# Designing a minibinder for a Bet v I/Major latex protein domain

How can a small protein satisfy a surface that mixes oily side chains, tyrosine hydroxyls, charges and strand backbone? The target, a Bet v I/Major latex protein domain-containing protein from fabids, presents all four. The starting 71-residue binder meets it mainly with a strand and a helix.

Target sequence: MSTPPQSLQPDCSKPLVLDAHNLIPKVIPQVIKSIEIVQGDGGVGSIRQINFAEGSQFKSVKNRIDELNEENYSYKYTYIEGDALADKLESIAFEVQFEPTPEGGSKNKMTSKYHTKADVVLKEEEIKAGNDKTLEIYKILEAYLLQNPDAYV

Starting binder: MKKIIIKKMRFYIKKKKVTNDKGEISNVYEITLEIEYANSEFMELLFYASFLFIAIFFYAIIKELYKDDKQ

Structure prediction before any mutation:
């Protein structure tokens, strides 16, 4: 209902980052079946395997957490391996940055870099369509977290 | 009462060619989504929620990129 007490806000370098592999399959099990930490402790440098739901066109993908900077509200991930990368992509890197604005608001910049294999051309309209779908899914995640403020403690 | 109010949203794609160590030419597509919110009260929640969101971005975009192969 009201803003959570300040002492109850999670330490996201540890519980939320480390617990993401449990949370995401709960929120959207029709897409993500499970997430396994296959190397590391779940923090920076860790490698995670994302297993997609049954019936999915793809089986799995691995990513590496490249950076998590809570002081500057930024992080980076790189998708390094998986059948979804197979014949089109060398890698996909994600960067996210939040910052306060002078007006008392906030700004989120989400950047992804799709590095293709040699001579591969992607259709930009398909990238836009995927982005539109992810915005819809983002709203579902936001609603879940607002209704479940303890999900990442 | 808590709510998340979006003031602006901008989306853009940039493409450039890059050369690998073997002299082969590939493409980098840089996709940027910028969202500006009316207050900063939810910034930490959104920061951490977006951390979870990356796996979903990957799936949605990859599904679109491979839609011709979805047989």
């Amino acid at each position: 209902m009201s803003t959570p007490p300040q002492s109850l806000q999670p330490d996201c370098s540890k519980p939320l980052v480390l617990d993401a592999h449990n949370l995401i399959p709960k929120v959207i099990p029709q897409v993500i079946k499970s997430i396994e930490i296959v190397q590391g402790d779940g923090g920076v440098g860790s490698i995670r395997q994302i297993n997609f739901a049954e019936g999915s066109q793809f089986k799995s993908v691995k990513n590496r957490i490249d950076e998590l900077n809570e002081e500057n509200y930024s992080y980076k991930y790189t998708y390094i391996e998986g059948d979804a990368l197979a014949d089109k992509l060398e890698s996909i890197a994600f960067e996210v940055q939040f910052e306060p604005t002078p007006e008392g608001g906030s700004k989120n910049k989400m950047t992804s870099k799709y590095h293709t294999k040699a001579d591969v051309v992607l259709k930009e309209e398909e990238i836009k369509a995927g982005n539109d779908k992810t915005l819809e899914i983002y709203k579902i995640l936001e609603a879940y977290l607002l209704q479940n403020p303890d999900a990442y403690v | 009462m808590k709510k998340i109010i979006i003031k602006k949203m901008r989306f853009y794609i940039k493409k450039k060619k890059v050369t690998n160590d073997k002299g082969e030419i590939s493409n980098v597509y840089e996709i940027t989504l910028e969202i500006e919110y009316a207050n900063s009260e939810f910034m930490e929640l959104l920061f951490y929620a977006s951390f979870l969101f990356i796996a979903i971005f990957f799936y949605a975009i990859i599904k679109e990129l491979y839609k011709d192969d979805k047989q």

All structures and binding effects here are inferred by computation, not observed. Each design is compared with the reference, the best binder so far. Mutated residues are the binder's, and the residues they contact are the target's.

## Design 1

Q: What does Leu52Ile+Glu64Gln do to the starting binder?

A: It scores about level. On the helix, Ile52 trades target Leu16 and Ala20 for Ile24 and Val27, one nonpolar patch for another. Gln64 hydrogen-bonds to Glu126 and Lys133 without evident benefit.

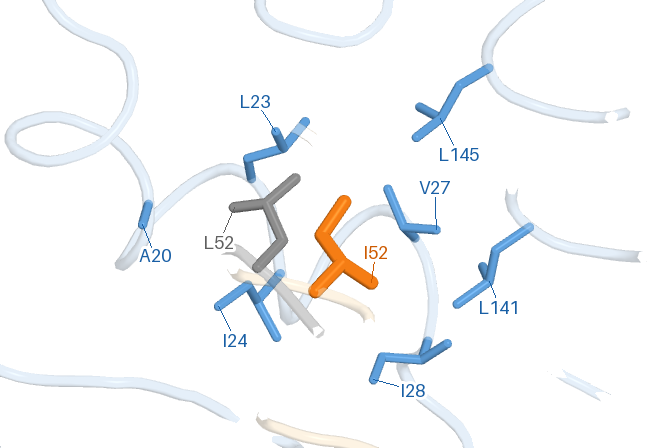
Leu52Ile near target Leu23, Ile24 and Val27, with the old side chain gray, the new orange and target residues blue. Each close-up shows one of several predicted models, with close polar atoms joined by dashes; the text follows the consensus of the predictions, so the two can differ.

## Design 2

Q: How does Ile54Asn+Glu64Lys fare?

A: It scores above the start and becomes the reference. Ile54 lay against target Tyr75, Tyr77, Tyr79 and Phe94; Asn54 keeps Phe94 and hydrogen-bonds to Tyr77. Lys64 replaces a negative charge beside Glu126 with a positive one. Either change could explain the gain.

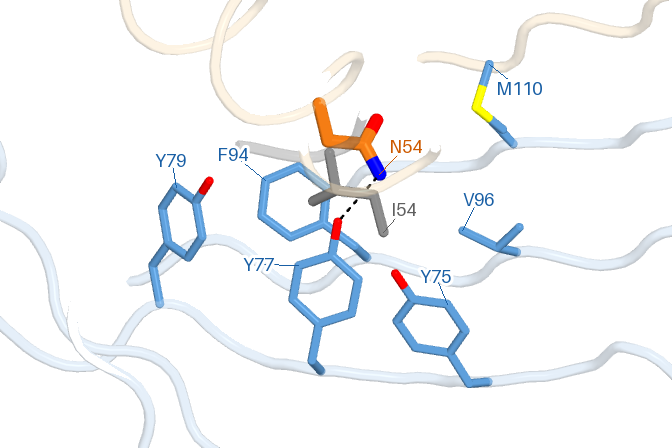
Ile54Asn among target Tyr75, Tyr77, Tyr79 and Phe94.

## Design 3

Q: What follows from Val18Ile+Glu44Asp?

A: The score barely moves. Ile18, on the first strand, loses target His115. The shorter Asp44, on the helix, leaves Leu16 but hydrogen-bonds to Tyr73.

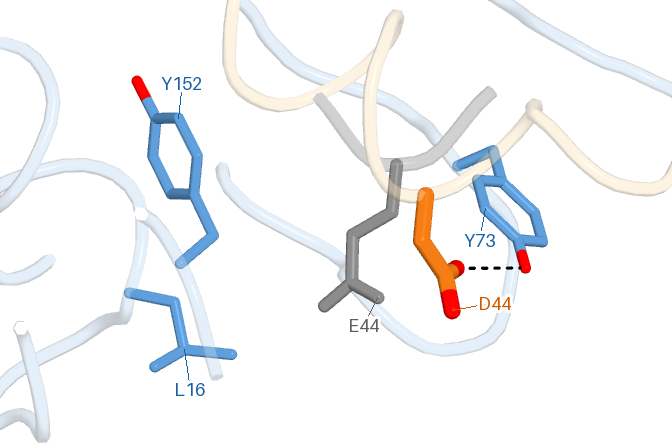
Glu44Asp beside target Leu16 and Tyr73.

## Design 4

Q: What is the effect of Phe51Trp+Lys64Arg?

A: The pair scores on a par with the reference. Trp51 keeps target Arg48 and Tyr77 while exchanging other neighbors for Ala20, Leu68 and Tyr75, so a larger ring seems to fit. Arg64 forms a salt bridge with Glu126.

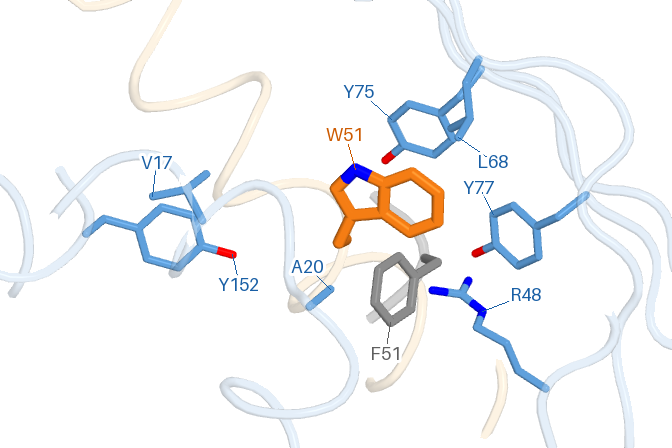
Phe51Trp near target Arg48, Tyr75 and Tyr77.

## Design 5

Q: How does Ile35Gln+Asn54Leu compare?

A: It scores about the same. Gln35 preserves strand pairing and adds hydrogen bonds to target Asn108 and Tyr138. Leu54 gives up the Tyr77 hydrogen bond but rests against that ring, Phe94 and Met110, suggesting that position 54 need not be polar.

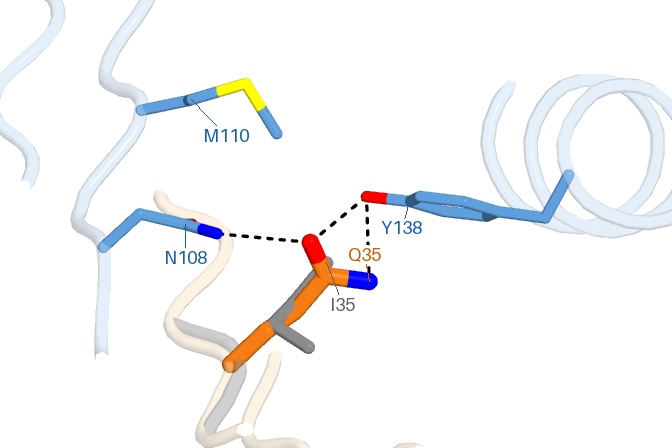
Ile35Gln beside target Asn108 and Tyr138.

## Design 6

Q: Where does Ile35Arg+Phe53His land?

A: Roughly even with the reference. Like glutamine, Arg35 hydrogen-bonds to target Asn108 and Tyr138. His53 keeps a ring against Thr134 and Tyr138, swapping Ile137 for Met110.

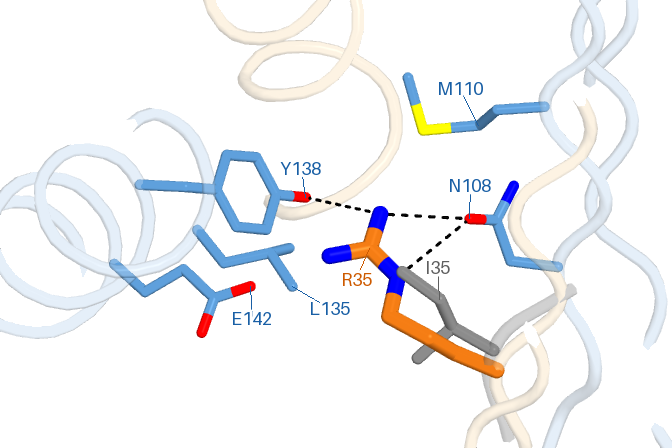
Ile35Arg near target Asn108 and Tyr138.

## Design 7

Q: What happens with Tyr37Arg+Phe47Ala?

A: The score holds. Arg37, on the pairing strand, loses ring packing but gains a salt bridge with target Glu142. Ala47, on the helix, sheds Leu68, Tyr73, Ser74 and Tyr75, retaining Phe98. Either that packing is dispensable or the new bridge offsets its loss.

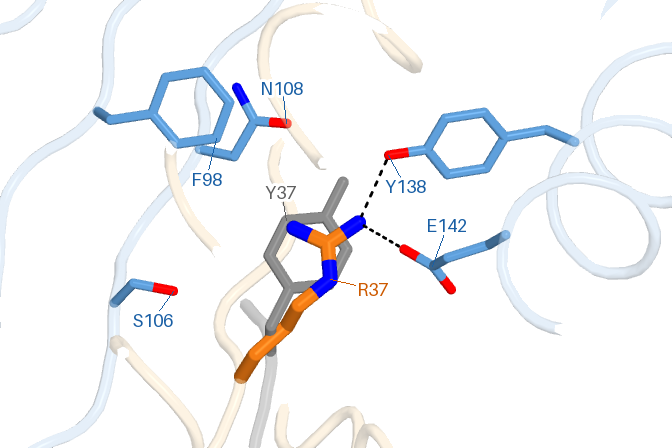
Tyr37Arg near target Phe98, Tyr138 and Glu142.

## Design 8

Q: What about Phe53Met+Asn54Ser?

A: This design scores below the reference. Met53 still touches target Thr134 and Tyr138, and Ser54 hydrogen-bonds to both Tyr77 and Tyr79. Losing a ring and shrinking its neighbor may loosen the fit, though the contacts single out neither mutation.

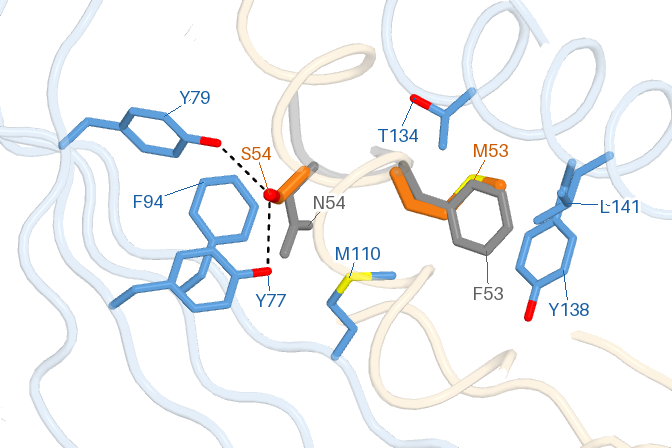
Phe53Met+Asn54Ser near target Tyr77, Tyr79, Thr134 and Tyr138.

## Design 9

Q: How does Asn27Asp+Ala49Val score?

A: Much like the reference. Asp27 keeps strand pairing with target Thr116 but loses the bond to the Val120 backbone, as expected without an amide donor. Val49 reaches Ile24, where alanine only grazed Leu141.

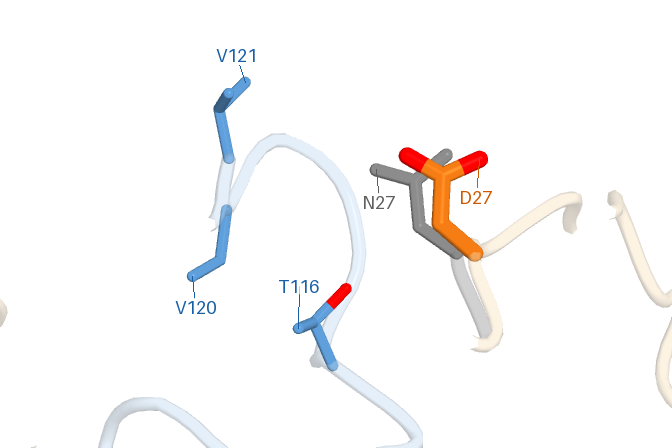
Asn27Asp beside target Thr116 and Val120.

## Design 10

Q: What comes of Ile25Gln+Phe58Leu?

A: The score is essentially unchanged. Position 25 hardly meets the target either way. Leu58, on the helix, loses Phe52, Ala84 and Leu85 but keeps Tyr79, Ile92 and Tyr114, which may be sufficient nonpolar contact.

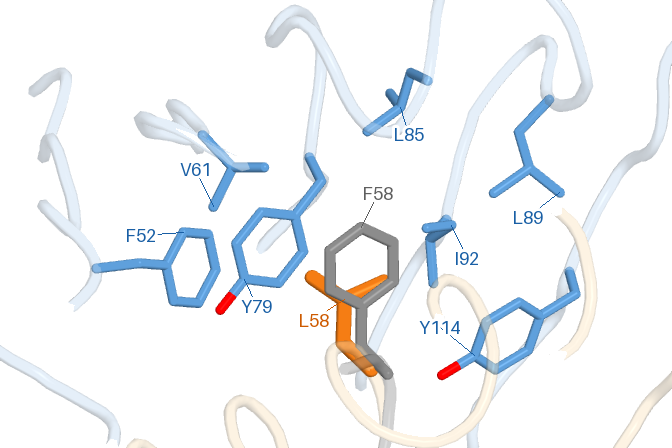
Phe58Leu among target Phe52, Tyr79, Ile92 and Tyr114.

## Design 11

Q: How does Tyr29Trp+Phe51Asn perform?

A: It scores below the reference. Trp29 keeps its strand pairing and packing but trades a hydrogen bond to the target's Leu122 backbone for one to Thr116. Asn51 bonds to Arg48 and Tyr77, giving up the ring's packing, including His21 and Ile24. That loss is a plausible, though not isolated, cause.

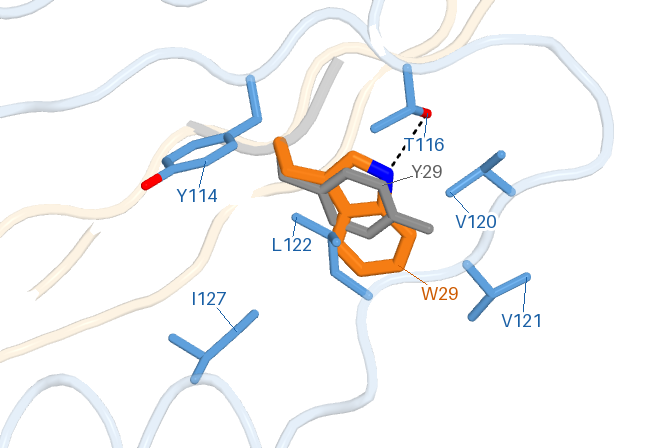
Tyr29Trp near target Thr116, Val121 and Leu122.

## Design 12

Q: What does Lys2Phe+Asn54Met change?

A: Its score stays level. Phe2, in the opening loop, settles against target Glu142 and Leu145. Met54 exchanges the Tyr77 hydrogen bond for contact with Met110, as leucine did.

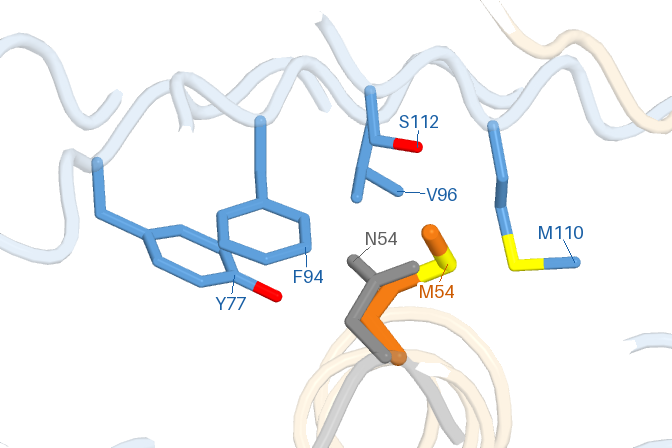
Asn54Met near target Tyr77, Phe94 and Met110.

## Design 13

Q: What is the result of Val28Ile+Leu33Val?

A: It scores alongside the reference. Ile28 adds target Lys113 to its His115 contact, and Val33 retains pairing and packing with Met110. Both are β-branched residues, which generally suit strands.

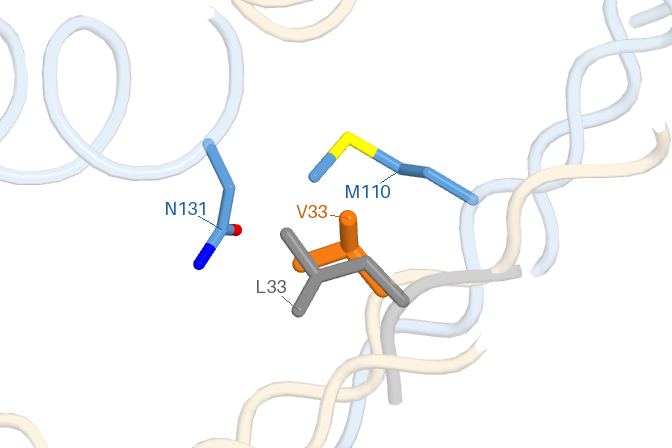
Leu33Val beside target Met110.

## Design 14

Q: How does Tyr37Phe+Asn54Phe turn out?

A: It scores neither above nor below the reference. Without a hydroxyl, Phe37 loses the bond to target Tyr138 but keeps its packing. Phe54 spreads across Tyr77, Phe94, Val96 and Met110 through Ser112, so this pocket appears to have room.

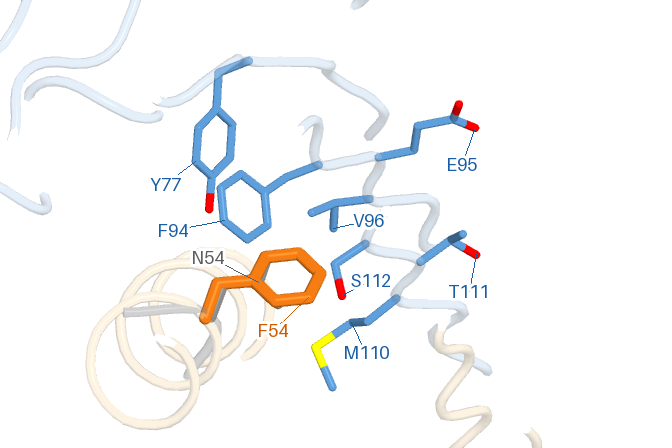
Asn54Phe among target Tyr77, Phe94, Val96 and Met110.

## Design 15

Q: Where does Ala38Thr+Tyr66Leu stand?

A: It scores below the reference. Loop position 38 only brushes target Gly104 and Gly105, before and after. Late in the helix, Leu66 loses Lys88 and tyrosine's hydrogen bond to the Ala84 backbone, making it the likelier cause.

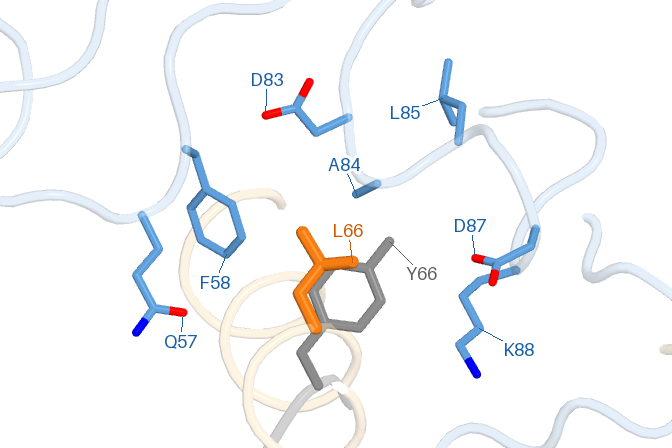
Tyr66Leu near target Phe58, Ala84 and Lys88.

## Design 16

Q: What does Phe47Gln+Lys64Tyr produce?

A: A score below the reference. Gln47 hydrogen-bonds to target Tyr75 but loses Leu68 and Phe98. Tyr64 covers more of the target while removing the positive charge beside Glu126. Since Ala47 was tolerated, missing bulk alone is a weak explanation; burying an amide or losing the charge may matter.

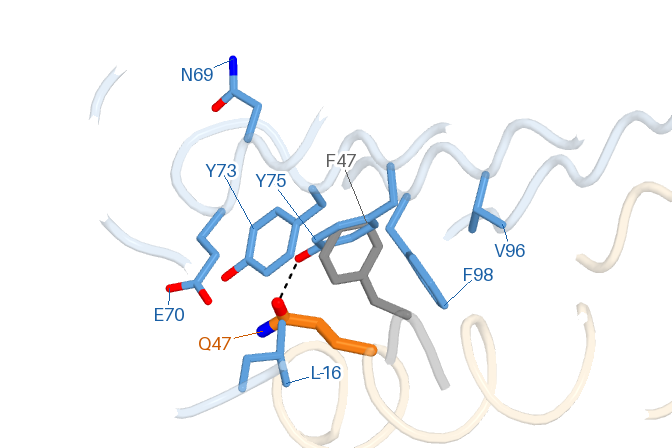
Phe47Gln near target Tyr73, Tyr75 and Phe98.

## Design 17

Q: How does Ile25Pro+Tyr48Ile compare?

A: It scores above the reference and replaces it. Pro25, like isoleucine, only skims target Ala118. On the helix, Ile48 gives up Val17 and the Glu70 hydrogen bond, keeps Leu16 and Ala20, and gains Tyr152. A compact nonpolar residue may fit better there, or proline may steady the backbone.

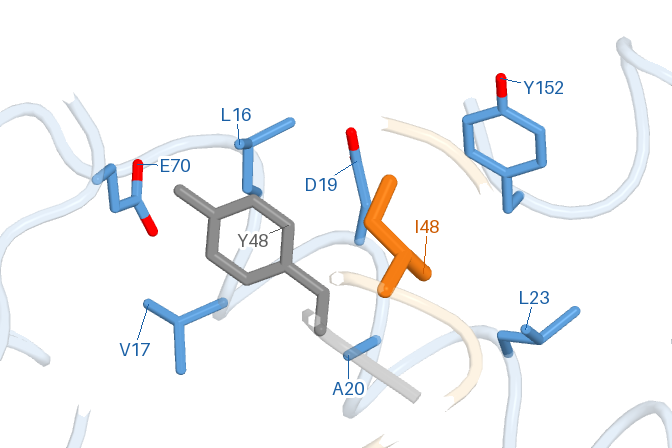
Tyr48Ile near target Leu16, Ala20, Glu70 and Tyr152.

## Design 18

Q: What happens with Phe51Leu+Leu65Lys?

A: It scores far below the reference. Leu51 keeps target Tyr75 and gains Leu16 but loses Val17, Ala20 and Tyr77. Leu65 nestled against Lys88, Leu89 and Leu122, whereas Lys65 finds no stable contact, perhaps repelled by Lys88. Both losses may contribute.

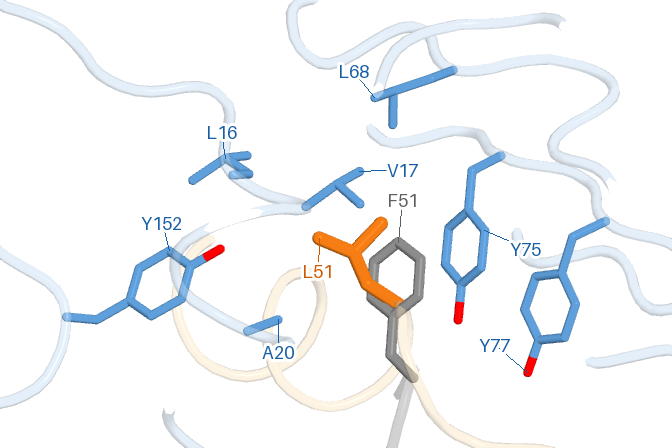
Phe51Leu near target Val17, Ala20, Tyr75 and Tyr77.

## Design 19

Q: How does Glu36Asp+Phe47Tyr fare?

A: It scores about even, so the reference stays. Asp36, on the strand, escapes the like charge of target Glu103 and touches Lys107. Tyr47 keeps all of phenylalanine's neighbors.

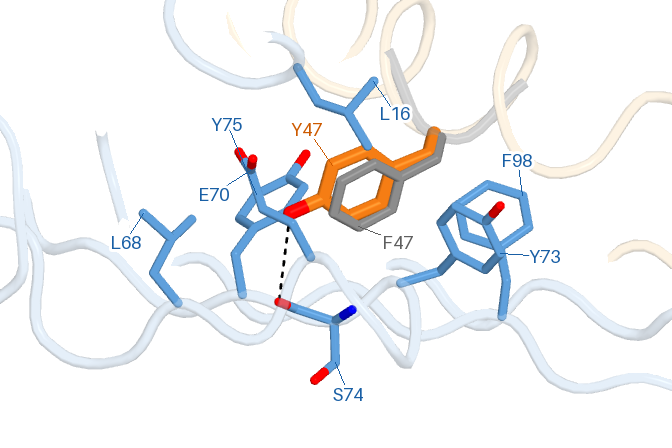
Phe47Tyr among target Tyr73, Tyr75 and Phe98.

## What this target wants

Design 17 is the best overall, scoring above the start with a confidently predicted interface. It carries Ile25Pro+Tyr48Ile+Ile54Asn+Glu64Lys.

Final binder: MKKIIIKKMRFYIKKKKVTNDKGEPSNVYEITLEIEYANSEFMELLFIASFLFNAIFFYAIIKKLYKDDKQ

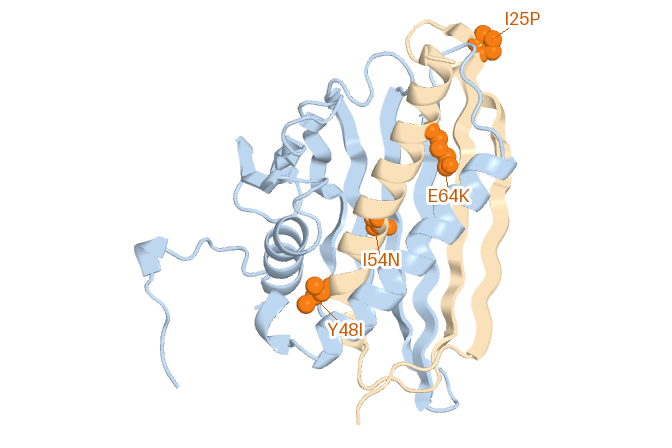
The final complex, with the target pale blue, the binder pale orange and mutated side chains as orange spheres.

The predictions favor a strand paired with the target through binder positions 27, 29, 31, 33, 35 and 37, alongside a largely hydrophobic helix. The strand tolerates several side-chain changes that preserve its backbone bonds.

On the binder's helix, they favor an aromatic residue at 51, a ring at 53, isoleucine at 48, leucine at 65 and tyrosine at 66. Asparagine at 54 with lysine at 64, facing target Glu126, works well, although designs with larger nonpolar residues at 54 or arginine at 64 score similarly.

They disfavor the designs that remove the ring at 51, put lysine at 65 or leucine at 66, or pair Met53 with Ser54 or Gln47 with Tyr64. Because all mutations come in pairs, these individual preferences remain inferences. Extra hydrogen bonds or contacts alone do not reliably improve predicted binding.